The target was an AraC family transcriptional regulator from Conexibacter.

Target sequence: MQRPDTVHTRTQLYARAIEIVEREHGTQIEIDAVAARLTTSRRQLQRAFTEIGRTTFRRHLTAVRMANAARLLTDPSLTVGAVARRVGYSQQAQFAKSFRAHFGSLPSEYRRERIVVAVR

Starting nanobody, numbered sequentially along the chain: QVQLVESGGGSVQAGGSLRLSCAASGSTISNYAMAWFRQAPGKGREGVAVIQFGTGYADAVKGRFTISQDNAKNTLYLQMNSLKPEDTAMYYCAADRGYIPSGEIPRPSSMDYWGQGTQVTVSS

A model of the two together, with the target as the first chain:
């Protein structure tokens, strides 16, 4: 029966998709490529993100990149530019803009707040 | 910057249920990893549940506790069912900007922001 399995299928599809995004957020990952790898359509994958994740593929990718950037910024051996590149930004200025939009502070400001940065 | 205030604690008999709430202000919780921790008397603070892009639970609470959030109310919840005396603890809401892999429980030392806690007491 088509309808009883839809939520279960989308939940599994969503779970697989977020695993891929977590591993590959530092690359030029695209929704069409992820959908193909999961043997589903772009539309079905978009619905999985909307219905299960309450988000979009693009918003989720940005959120994953920003969260990983915050973790990496506590490592004093990495420049802000190196962190930006590791999470998939080619331009540090665009990274900083996105980070501020997401968390309300610049990457350099966040770094200064953390204990690792303060110890230096 | 982010302020977290827990509520919903209290006393309950073993087998009972409670729902904890954590109201957040100063920032949108959907941009953070949100977690519940607990601390029993004389013990360290331990992770209970986390929600970010997925969820994670401590083994001791799997199947009994459910973490969730209501982004419109900017509120984190912990539904606690089938409560046991060993669940007695001060429960804390916490938030972190960093990434937490699905299924993992964060360490207390990694969390950016903390609430002041709400007491849960489960009598036998």
């Amino acid at each position: 029966m088509q309808r009883p399995d839809t939520v279960h299928t989308r939940t599994q599809l969503y779970a697989r998709a977020i695993e891929i995004v977590e591993r590959e957020h530092g690359t030029q990952i695209e929704i069409d490529a992820v959908a193909a790898r999961l043997t589903t359509s772009r539309r079905q994958l978009q619905r999985a993100f909307t219905e299960i994740g309450r988000t979009t593929f693009r918003r989720h990718l940005t959120a994953v990149r920003m969260a990983n950037a915050a973790r990496l910024l506590t490592d004093p051996s990495l420049t802000v530019g190196a962190v930006a590149r590791r999470v998939g930004y080619s331009q540090q200025a665009q990274f900083a803009k996105s980070f501020r939009a997401h968390f309300g502070s610049l990457p350099s400001e966040y770094r200064r707040e953390r204990i690792v940065v303060a110890v230096r | 910057q982010v302020q977290l205030v827990e509520s919903g604690g209290g006393s309950v008999q073993a087998g009972g249920s409670l729902r904890l709430s954590c109201a957040a202000s100063g920032s949108t919780i959907s941009n953070y990893a949100m977690a519940w921790f607990r601390q029993a008397p004389g013990k360290g603070r331990e992770g209970v549940a986390v929600i970010q892009f997925g969820t994670g639970y401590a083994d001791a609470v799997k199947g009994r506790f459910t973490i969730s959030q209501d982004n419109a109310k900017n509120t984190l919840y912990l539904q606690m069912n089938s409560l046991k005396p060993e669940d007695t603890a001060m429960y804390y809401c916490a938030a972190d900007r960093g990434y937490i892999p699905s299924g993992e429980i964060p360490r207390p030392s990694s969390m950016d922001y903390w609430g002041q806690g709400t007491q849960v007491t489960v009598s036998s």

All structures were computed, and every statement about binding is a prediction drawn from the score of a modelled interface, not a measurement.

The first trial made the replacement D96G in CDR3 and gave a far better predicted binder. In the starting design, the binder's Asp96 had formed a salt bridge with Arg114, a helical residue of the target that was also paired with the binder's Asp112. Gly96 made no lasting contact of its own, but further along the loop the backbone of Ser109 gained a hydrogen bond to that arginine. Removing the side chain may have relieved crowding between like charges, or given CDR3 the freedom to settle more closely around target Arg114. The D96G design became the incumbent.

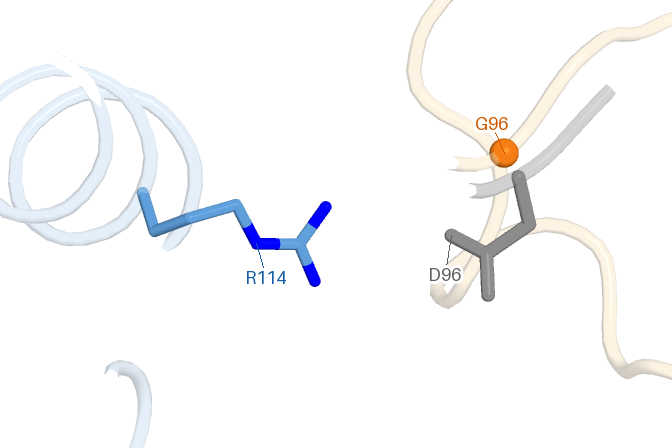
The D96G replacement is shown near target Arg114, with the old side chain in gray, the new residue in orange and the target in blue. Only one of the repeated predictions is pictured each time, with dashes for its possible hydrogen bonds; some don't hold up in repeat predictions, and the text doesn't count them.

The second trial introduced D112A, also in CDR3, and predicted binding was greatly reduced. The binder's Asp112 had retained its salt bridge with target Arg114, whereas the alanine variant could not be placed on the target with confidence. Alanine has neither charge nor a side chain capable of hydrogen bonding, and with Asp96 already gone, the arginine was probably left without an acidic partner. The incumbent was retained.

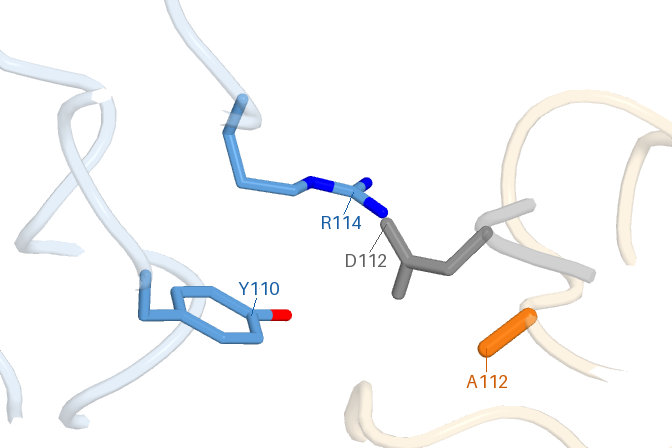
The D112A replacement is shown with target Tyr110 and Arg114.

In the third trial, G54I in CDR2 was combined with S102N in CDR3, producing a poorer predicted binder that was not kept. Neither original residue had made a consistent contact. Asn102 likewise made none, and Ile54 only grazed target Ile18. Elsewhere, the binder's Phe53 lost its packing against target Ala67, and its Tyr99 lost a hydrogen bond to target Glu22. A marginal new contact thus seemed to have come at the expense of established ones, although this trial alone could not assign the loss to either replacement.

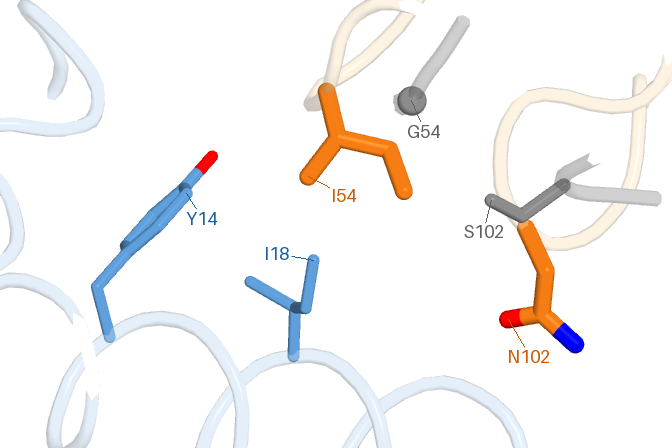
The G54I and S102N replacements are shown with target Tyr14 and Ile18.

The fourth trial tested Y32R in CDR1, which was predicted to be very harmful. In the incumbent, Tyr32 lay against target Phe103; with arginine in its place, no reliable binding arrangement emerged. An aromatic ring offers a flat, largely nonpolar face to a phenylalanine, and a flexible, charged side chain was probably a poor substitute. The binder kept Tyr32.

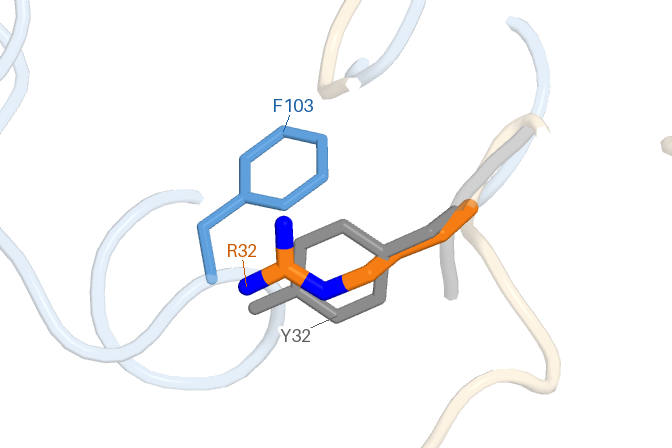
The Y32R variant is superimposed on the earlier design's pose beside target Phe103.

G54I was examined alone in the fifth trial and was inferior to the incumbent by the score. Here the binder's Ile54 packed against target Ile18, but the neighbouring Phe53 again lost contact with target Ala67. That phenylalanine ordinarily covered a helical patch of the target formed by His60, Ala63, Val64 and Ala67. A bulky, branched residue in place of glycine may have restricted CDR2 and shifted the ring, a cost that the new hydrophobic contact apparently did not repay. Gly54 stayed in the binder.

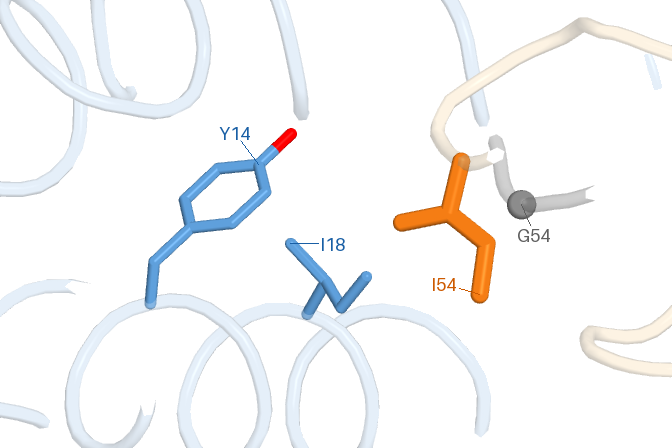
The G54I replacement is shown with target Tyr14 and Ile18.

The sixth trial paired E104T with D112A, both in CDR3, and the variant was predicted to bind far more weakly. The binder's Glu104 had no persistent target contact, while its Asp112 supplied the salt bridge to target Arg114. The modelled complex was too uncertain to interpret. Because D112A alone had been similarly damaging, the result said little about E104T, and neither replacement was adopted.

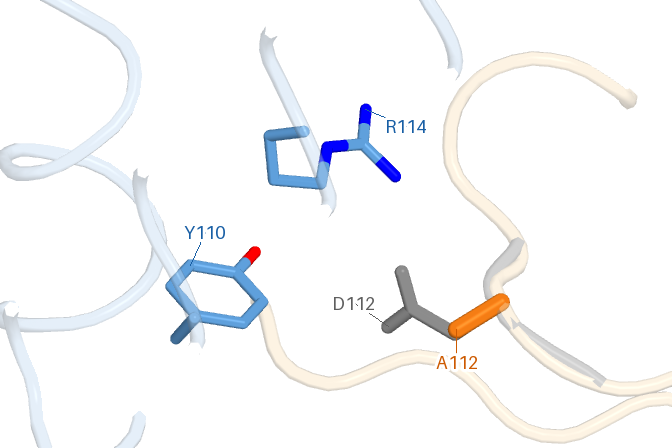
D112A is shown near target Tyr110 and Arg114, with the variant overlaid on the earlier design's pose.

With S110F in CDR3, the seventh trial yielded a much poorer predicted binder, which was set aside. The binder's Ser110 had only brushed target Arg114, yet the phenylalanine variant had no dependable placement. So light a contact did not itself explain the outcome. Position 110 lay between the binder's Ser109 and Asp112, however, both of which engaged that arginine, and a large ring may have disturbed the segment.

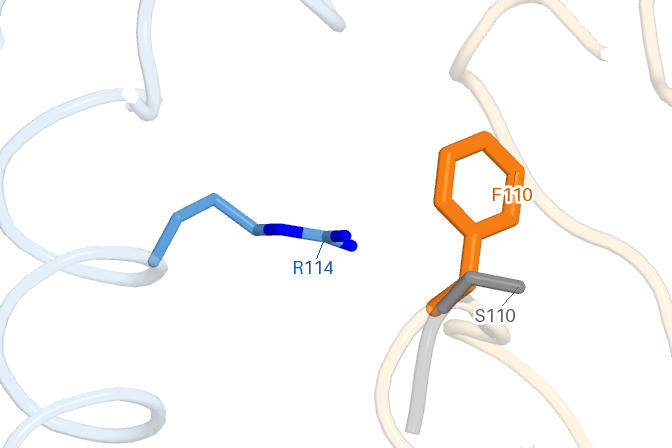
The S110F replacement is shown beside target Arg114.

The eighth trial brought G54I and D112A together, and the design was far inferior by the score. As before, the binder's Ile54 rested against target Ile18 while its Phe53 lost contact with target Ala67, although the Phe53 backbone now gained a hydrogen bond to target Tyr14. In CDR3, Ala112 made no stable contact, and both the salt bridge and the Ser109 backbone hydrogen bond to target Arg114 disappeared. This suggested that the aspartate helped hold the adjacent backbone against the arginine, and that the added CDR2 contacts could not compensate for it. The incumbent stood.

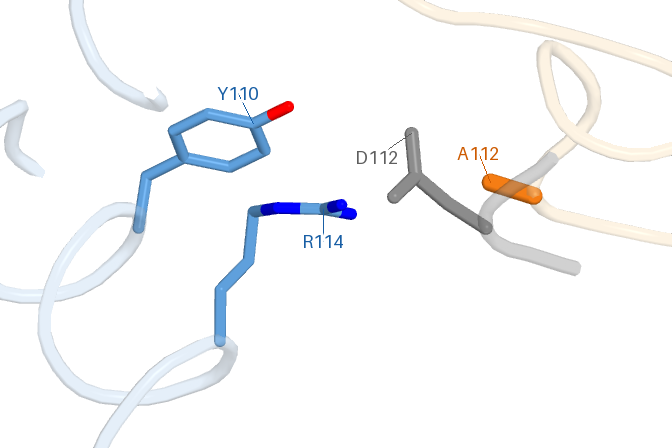
The D112A site is shown with target Tyr110 and Arg114.

In the ninth trial, S102N accompanied D112A, and predicted binding was sharply reduced. The binder's Ser102 had not been a regular part of the interface, and the variant gave no trustworthy complex in which to examine the asparagine. Loss of the charge pair between binder Asp112 and target Arg114 was again the simplest explanation. Both replacements were discarded.

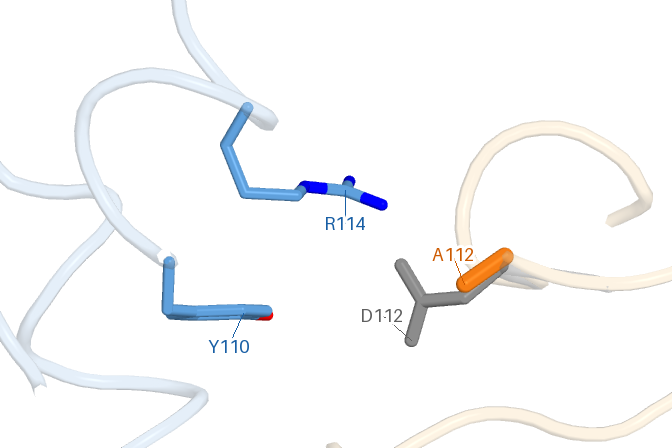
The variant is laid onto the earlier design's pose to show D112A with target Tyr110 and Arg114.

The tenth trial combined S102N and E104T in CDR3, a pairing predicted to be highly harmful. Neither Ser102 nor Glu104 of the binder had touched the target consistently, yet the variant's position on the target became uncertain, so the contacts offered no explanation. An effect on the shape of the loop was possible. Adding S102N to G54I had not obviously deepened that earlier loss, which cast some suspicion on E104T, but neither was tested alone. The incumbent remained in place.

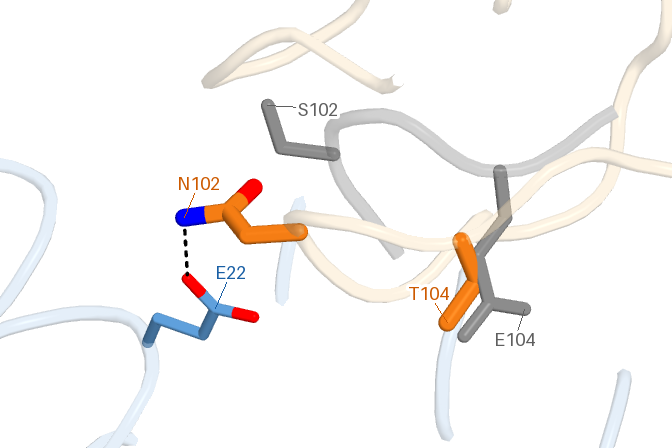
The S102N and E104T replacements are shown with target Glu22.

Y99W, the CDR3 replacement of the eleventh trial, gave a design predicted to bind much more weakly. The binder's Tyr99 had packed against target Glu22, Ala67 and Asn68, with a hydrogen bond from its side chain to Glu22 and another between its backbone and that of Ala67. No convincing arrangement was found for the tryptophan variant. The larger indole may not have fitted this site while preserving the close approach of the backbones. Tyrosine was retained.

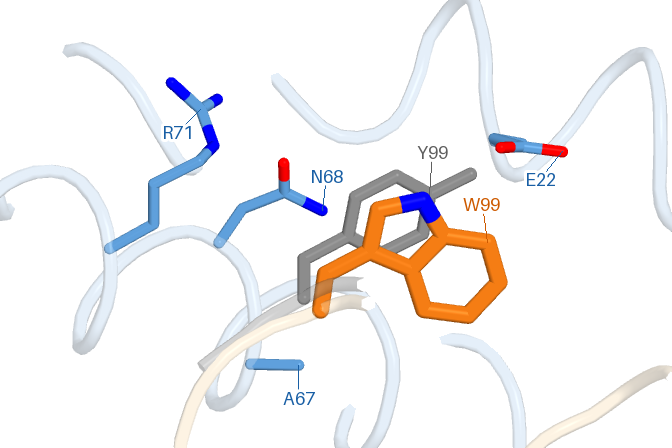
The Y99W variant is superimposed on the earlier design's pose among target Glu22, Ala67, Asn68 and Arg71.

The twelfth trial placed G98R and D112R in CDR3 and produced a far poorer predicted binder. Gly98 of the incumbent had lightly touched target Ala67, Ala70 and Arg71, and Asp112 had paired with target Arg114. The variant adopted a different pose, in which neither new arginine held a contact. Each replacement would have brought positive charge near a target arginine in the original pose, and position 98 probably had little spare room. Their separate effects could not be distinguished, and neither was kept.

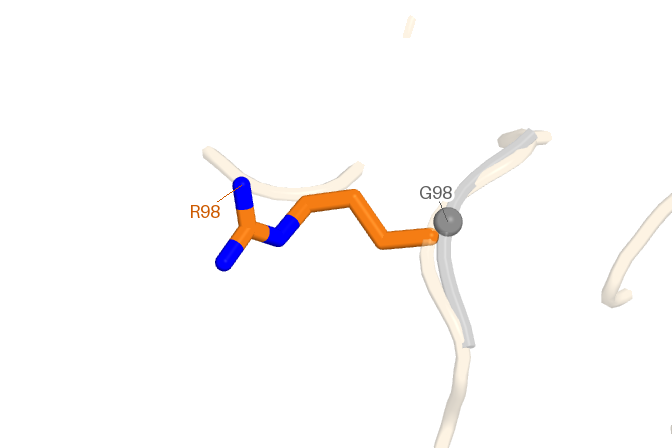
G98R is shown with the old binder laid onto the new pose, where no target residue is near enough to be drawn.

For the thirteenth trial, N31Q in CDR1 was joined by Y99T in CDR3, and the result was far inferior by the score. The binder's Asn31 had packed against target His102 and hydrogen bonded to it through both side chain and backbone. In the variant the nanobody sat differently: Gln31 merely skimmed target Ile52, Gly53 and Arg54, while Thr99 lay against target Ala67, His102 and Phe103 and hydrogen bonded to the histidine. Either the longer amide at position 31 or the missing ring at position 99 could have unsettled the original arrangement. The incumbent was unchanged.

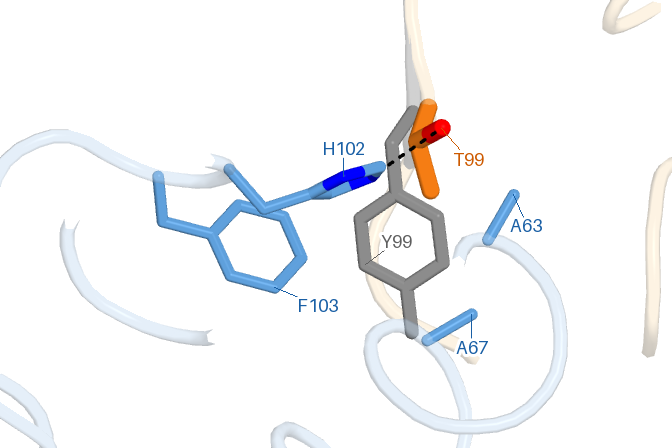
Y99T is shown with target Ala63, Ala67, His102 and Phe103, with the old binder overlaid on the new pose.

The fourteenth trial altered the same positions with N31H and Y99F, leaving predicted binding essentially unchanged. The binder's His31 reproduced the packing and hydrogen bonds that asparagine had made with target His102. Its Phe99 preserved the packing against target Glu22, Ala67 and Asn68 and the backbone bond to Ala67, giving up only the hydroxyl's bond to Glu22. Together with the tryptophan and threonine variants, this suggested that a ring of suitable size mattered more than the hydroxyl, although the two replacements might have offset each other. Offering no gain, they were not carried forward.

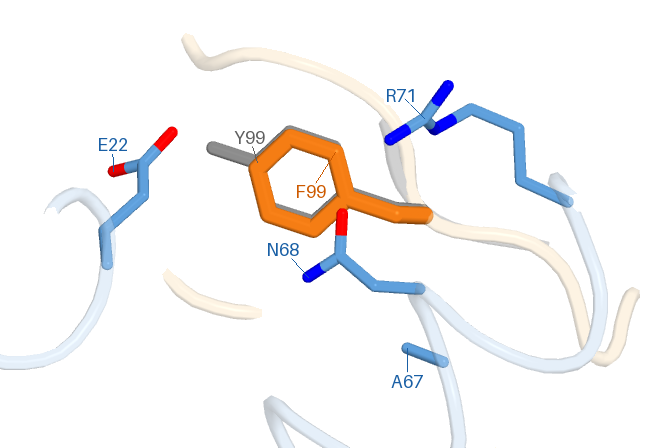
The Y99F replacement is shown with target Glu22, Ala67, Asn68 and Arg71.

In the fifteenth trial, Y32W in CDR1 and S109Q in CDR3 were together predicted to be severely harmful. The binder's Tyr32 had rested on target Phe103, and the backbone of its Ser109 had bonded to target Arg114. The variant could not be positioned reliably. Both replacements enlarged residues at the interface, so crowding was plausible at either site, but the responsibility could not be divided. The pair was rejected.

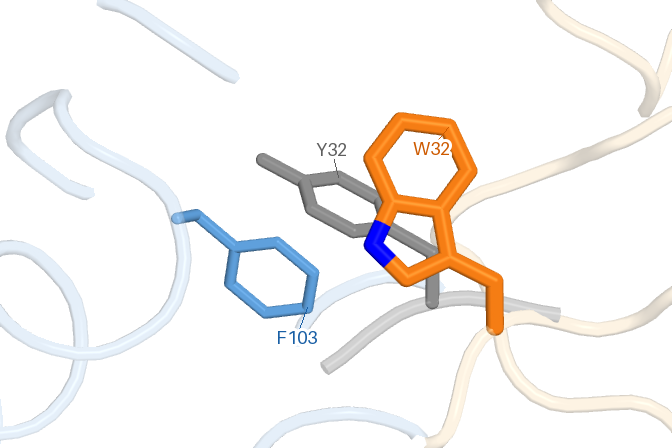
The Y32W replacement is shown beside target Phe103.

The sixteenth trial combined T55A in CDR2 with R97K in CDR3, and this design was predicted to bind more tightly. Binder position 55 had no sustained target contact as either threonine or alanine. Lys97 kept the packing that Arg97 had made against target Phe103 and Tyr110 but lacked its salt bridge with target Glu113. That bridge therefore appeared dispensable, and the useful feature at position 97 may have been a long side chain able to lie against aromatic rings. No new contact accounted for the gain, and neither replacement could be credited alone. Both joined D96G in the new incumbent.

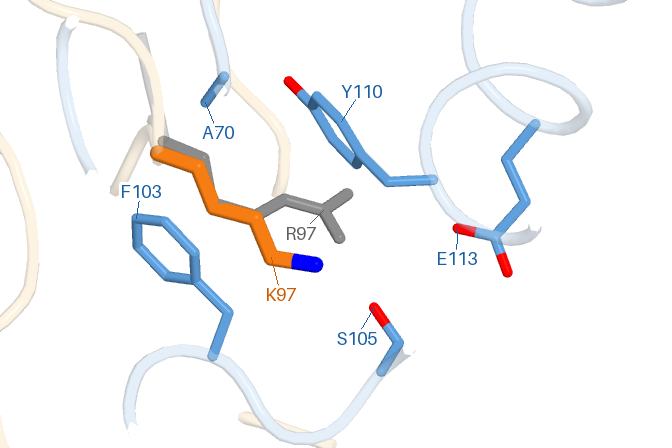
The R97K replacement is shown with target Ala70, Phe103, Ser105, Tyr110 and Glu113.

The seventeenth trial applied D112E to the CDR3 of this incumbent, and predicted binding was greatly reduced. The binder's Glu112 packed against target Tyr110 and Arg114 and hydrogen bonded to the tyrosine, but it did not form the aspartate's salt bridge with Arg114. In CDR1, Asn31 also lost its backbone hydrogen bond to target His102. Negative charge alone was apparently insufficient, the extra methylene group probably carrying the carboxylate out of position. The binder kept Asp112.

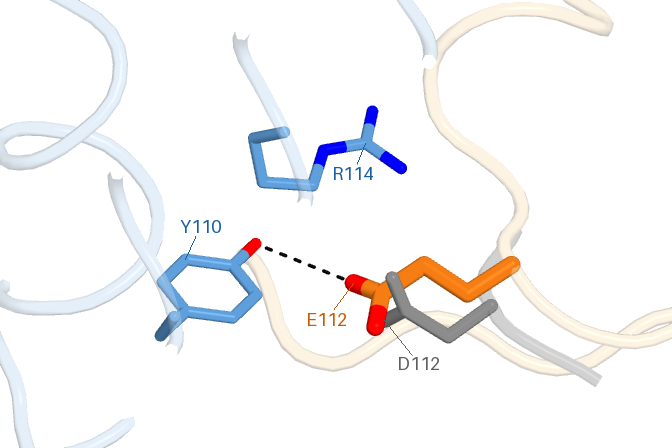
The D112E replacement is shown with target Tyr110 and Arg114.

The best design overall was that of the sixteenth trial, carrying T55A, D96G and R97K. It was a far better predicted binder than the starting nanobody, and its interface was modelled with confidence.

Final sequence: QVQLVESGGGSVQAGGSLRLSCAASGSTISNYAMAWFRQAPGKGREGVAVIQFGAGYADAVKGRFTISQDNAKNTLYLQMNSLKPEDTAMYYCAAGKGYIPSGEIPRPSSMDYWGQGTQVTVSS

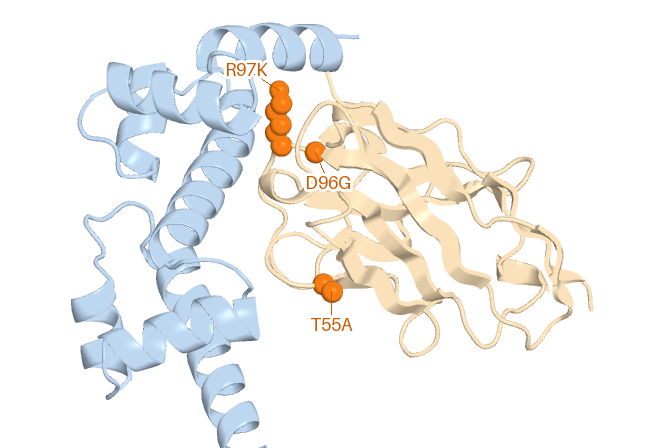
The whole final complex is shown with the target in pale blue, the binder in pale orange and the side chains that differ from the start as orange spheres.

Taken together, the predictions favored a binder that met target Arg114 with an aspartate at position 112, supported by backbone hydrogen bonds from Ser109 and Met111, and with glycine in preference to a further aspartate at position 96. Around target His102, Phe103 and Tyr110, they favored a hydrogen-bonding residue at binder position 31 (asparagine, or apparently histidine), tyrosine at 32 and a long basic side chain at 97, where lysine did best in the company of Ala55. Along the target helix bearing Ala67, the interface was carried by the binder's Phe53, with glycine beside it at 54, and by tyrosine or phenylalanine at 99.

The predictions disfavored every replacement tried at binder position 112, even glutamate, as well as arginine at 32, isoleucine at 54, tryptophan at 99 and phenylalanine at 110. Paired replacements gave less specific warnings against positive charge near the target's arginines and against altering binder positions 102 and 104 together. On this surface, the computed outcomes generally rewarded preserving the aromatic packing and the placement of Asp112 over adding bulk to reach new contacts.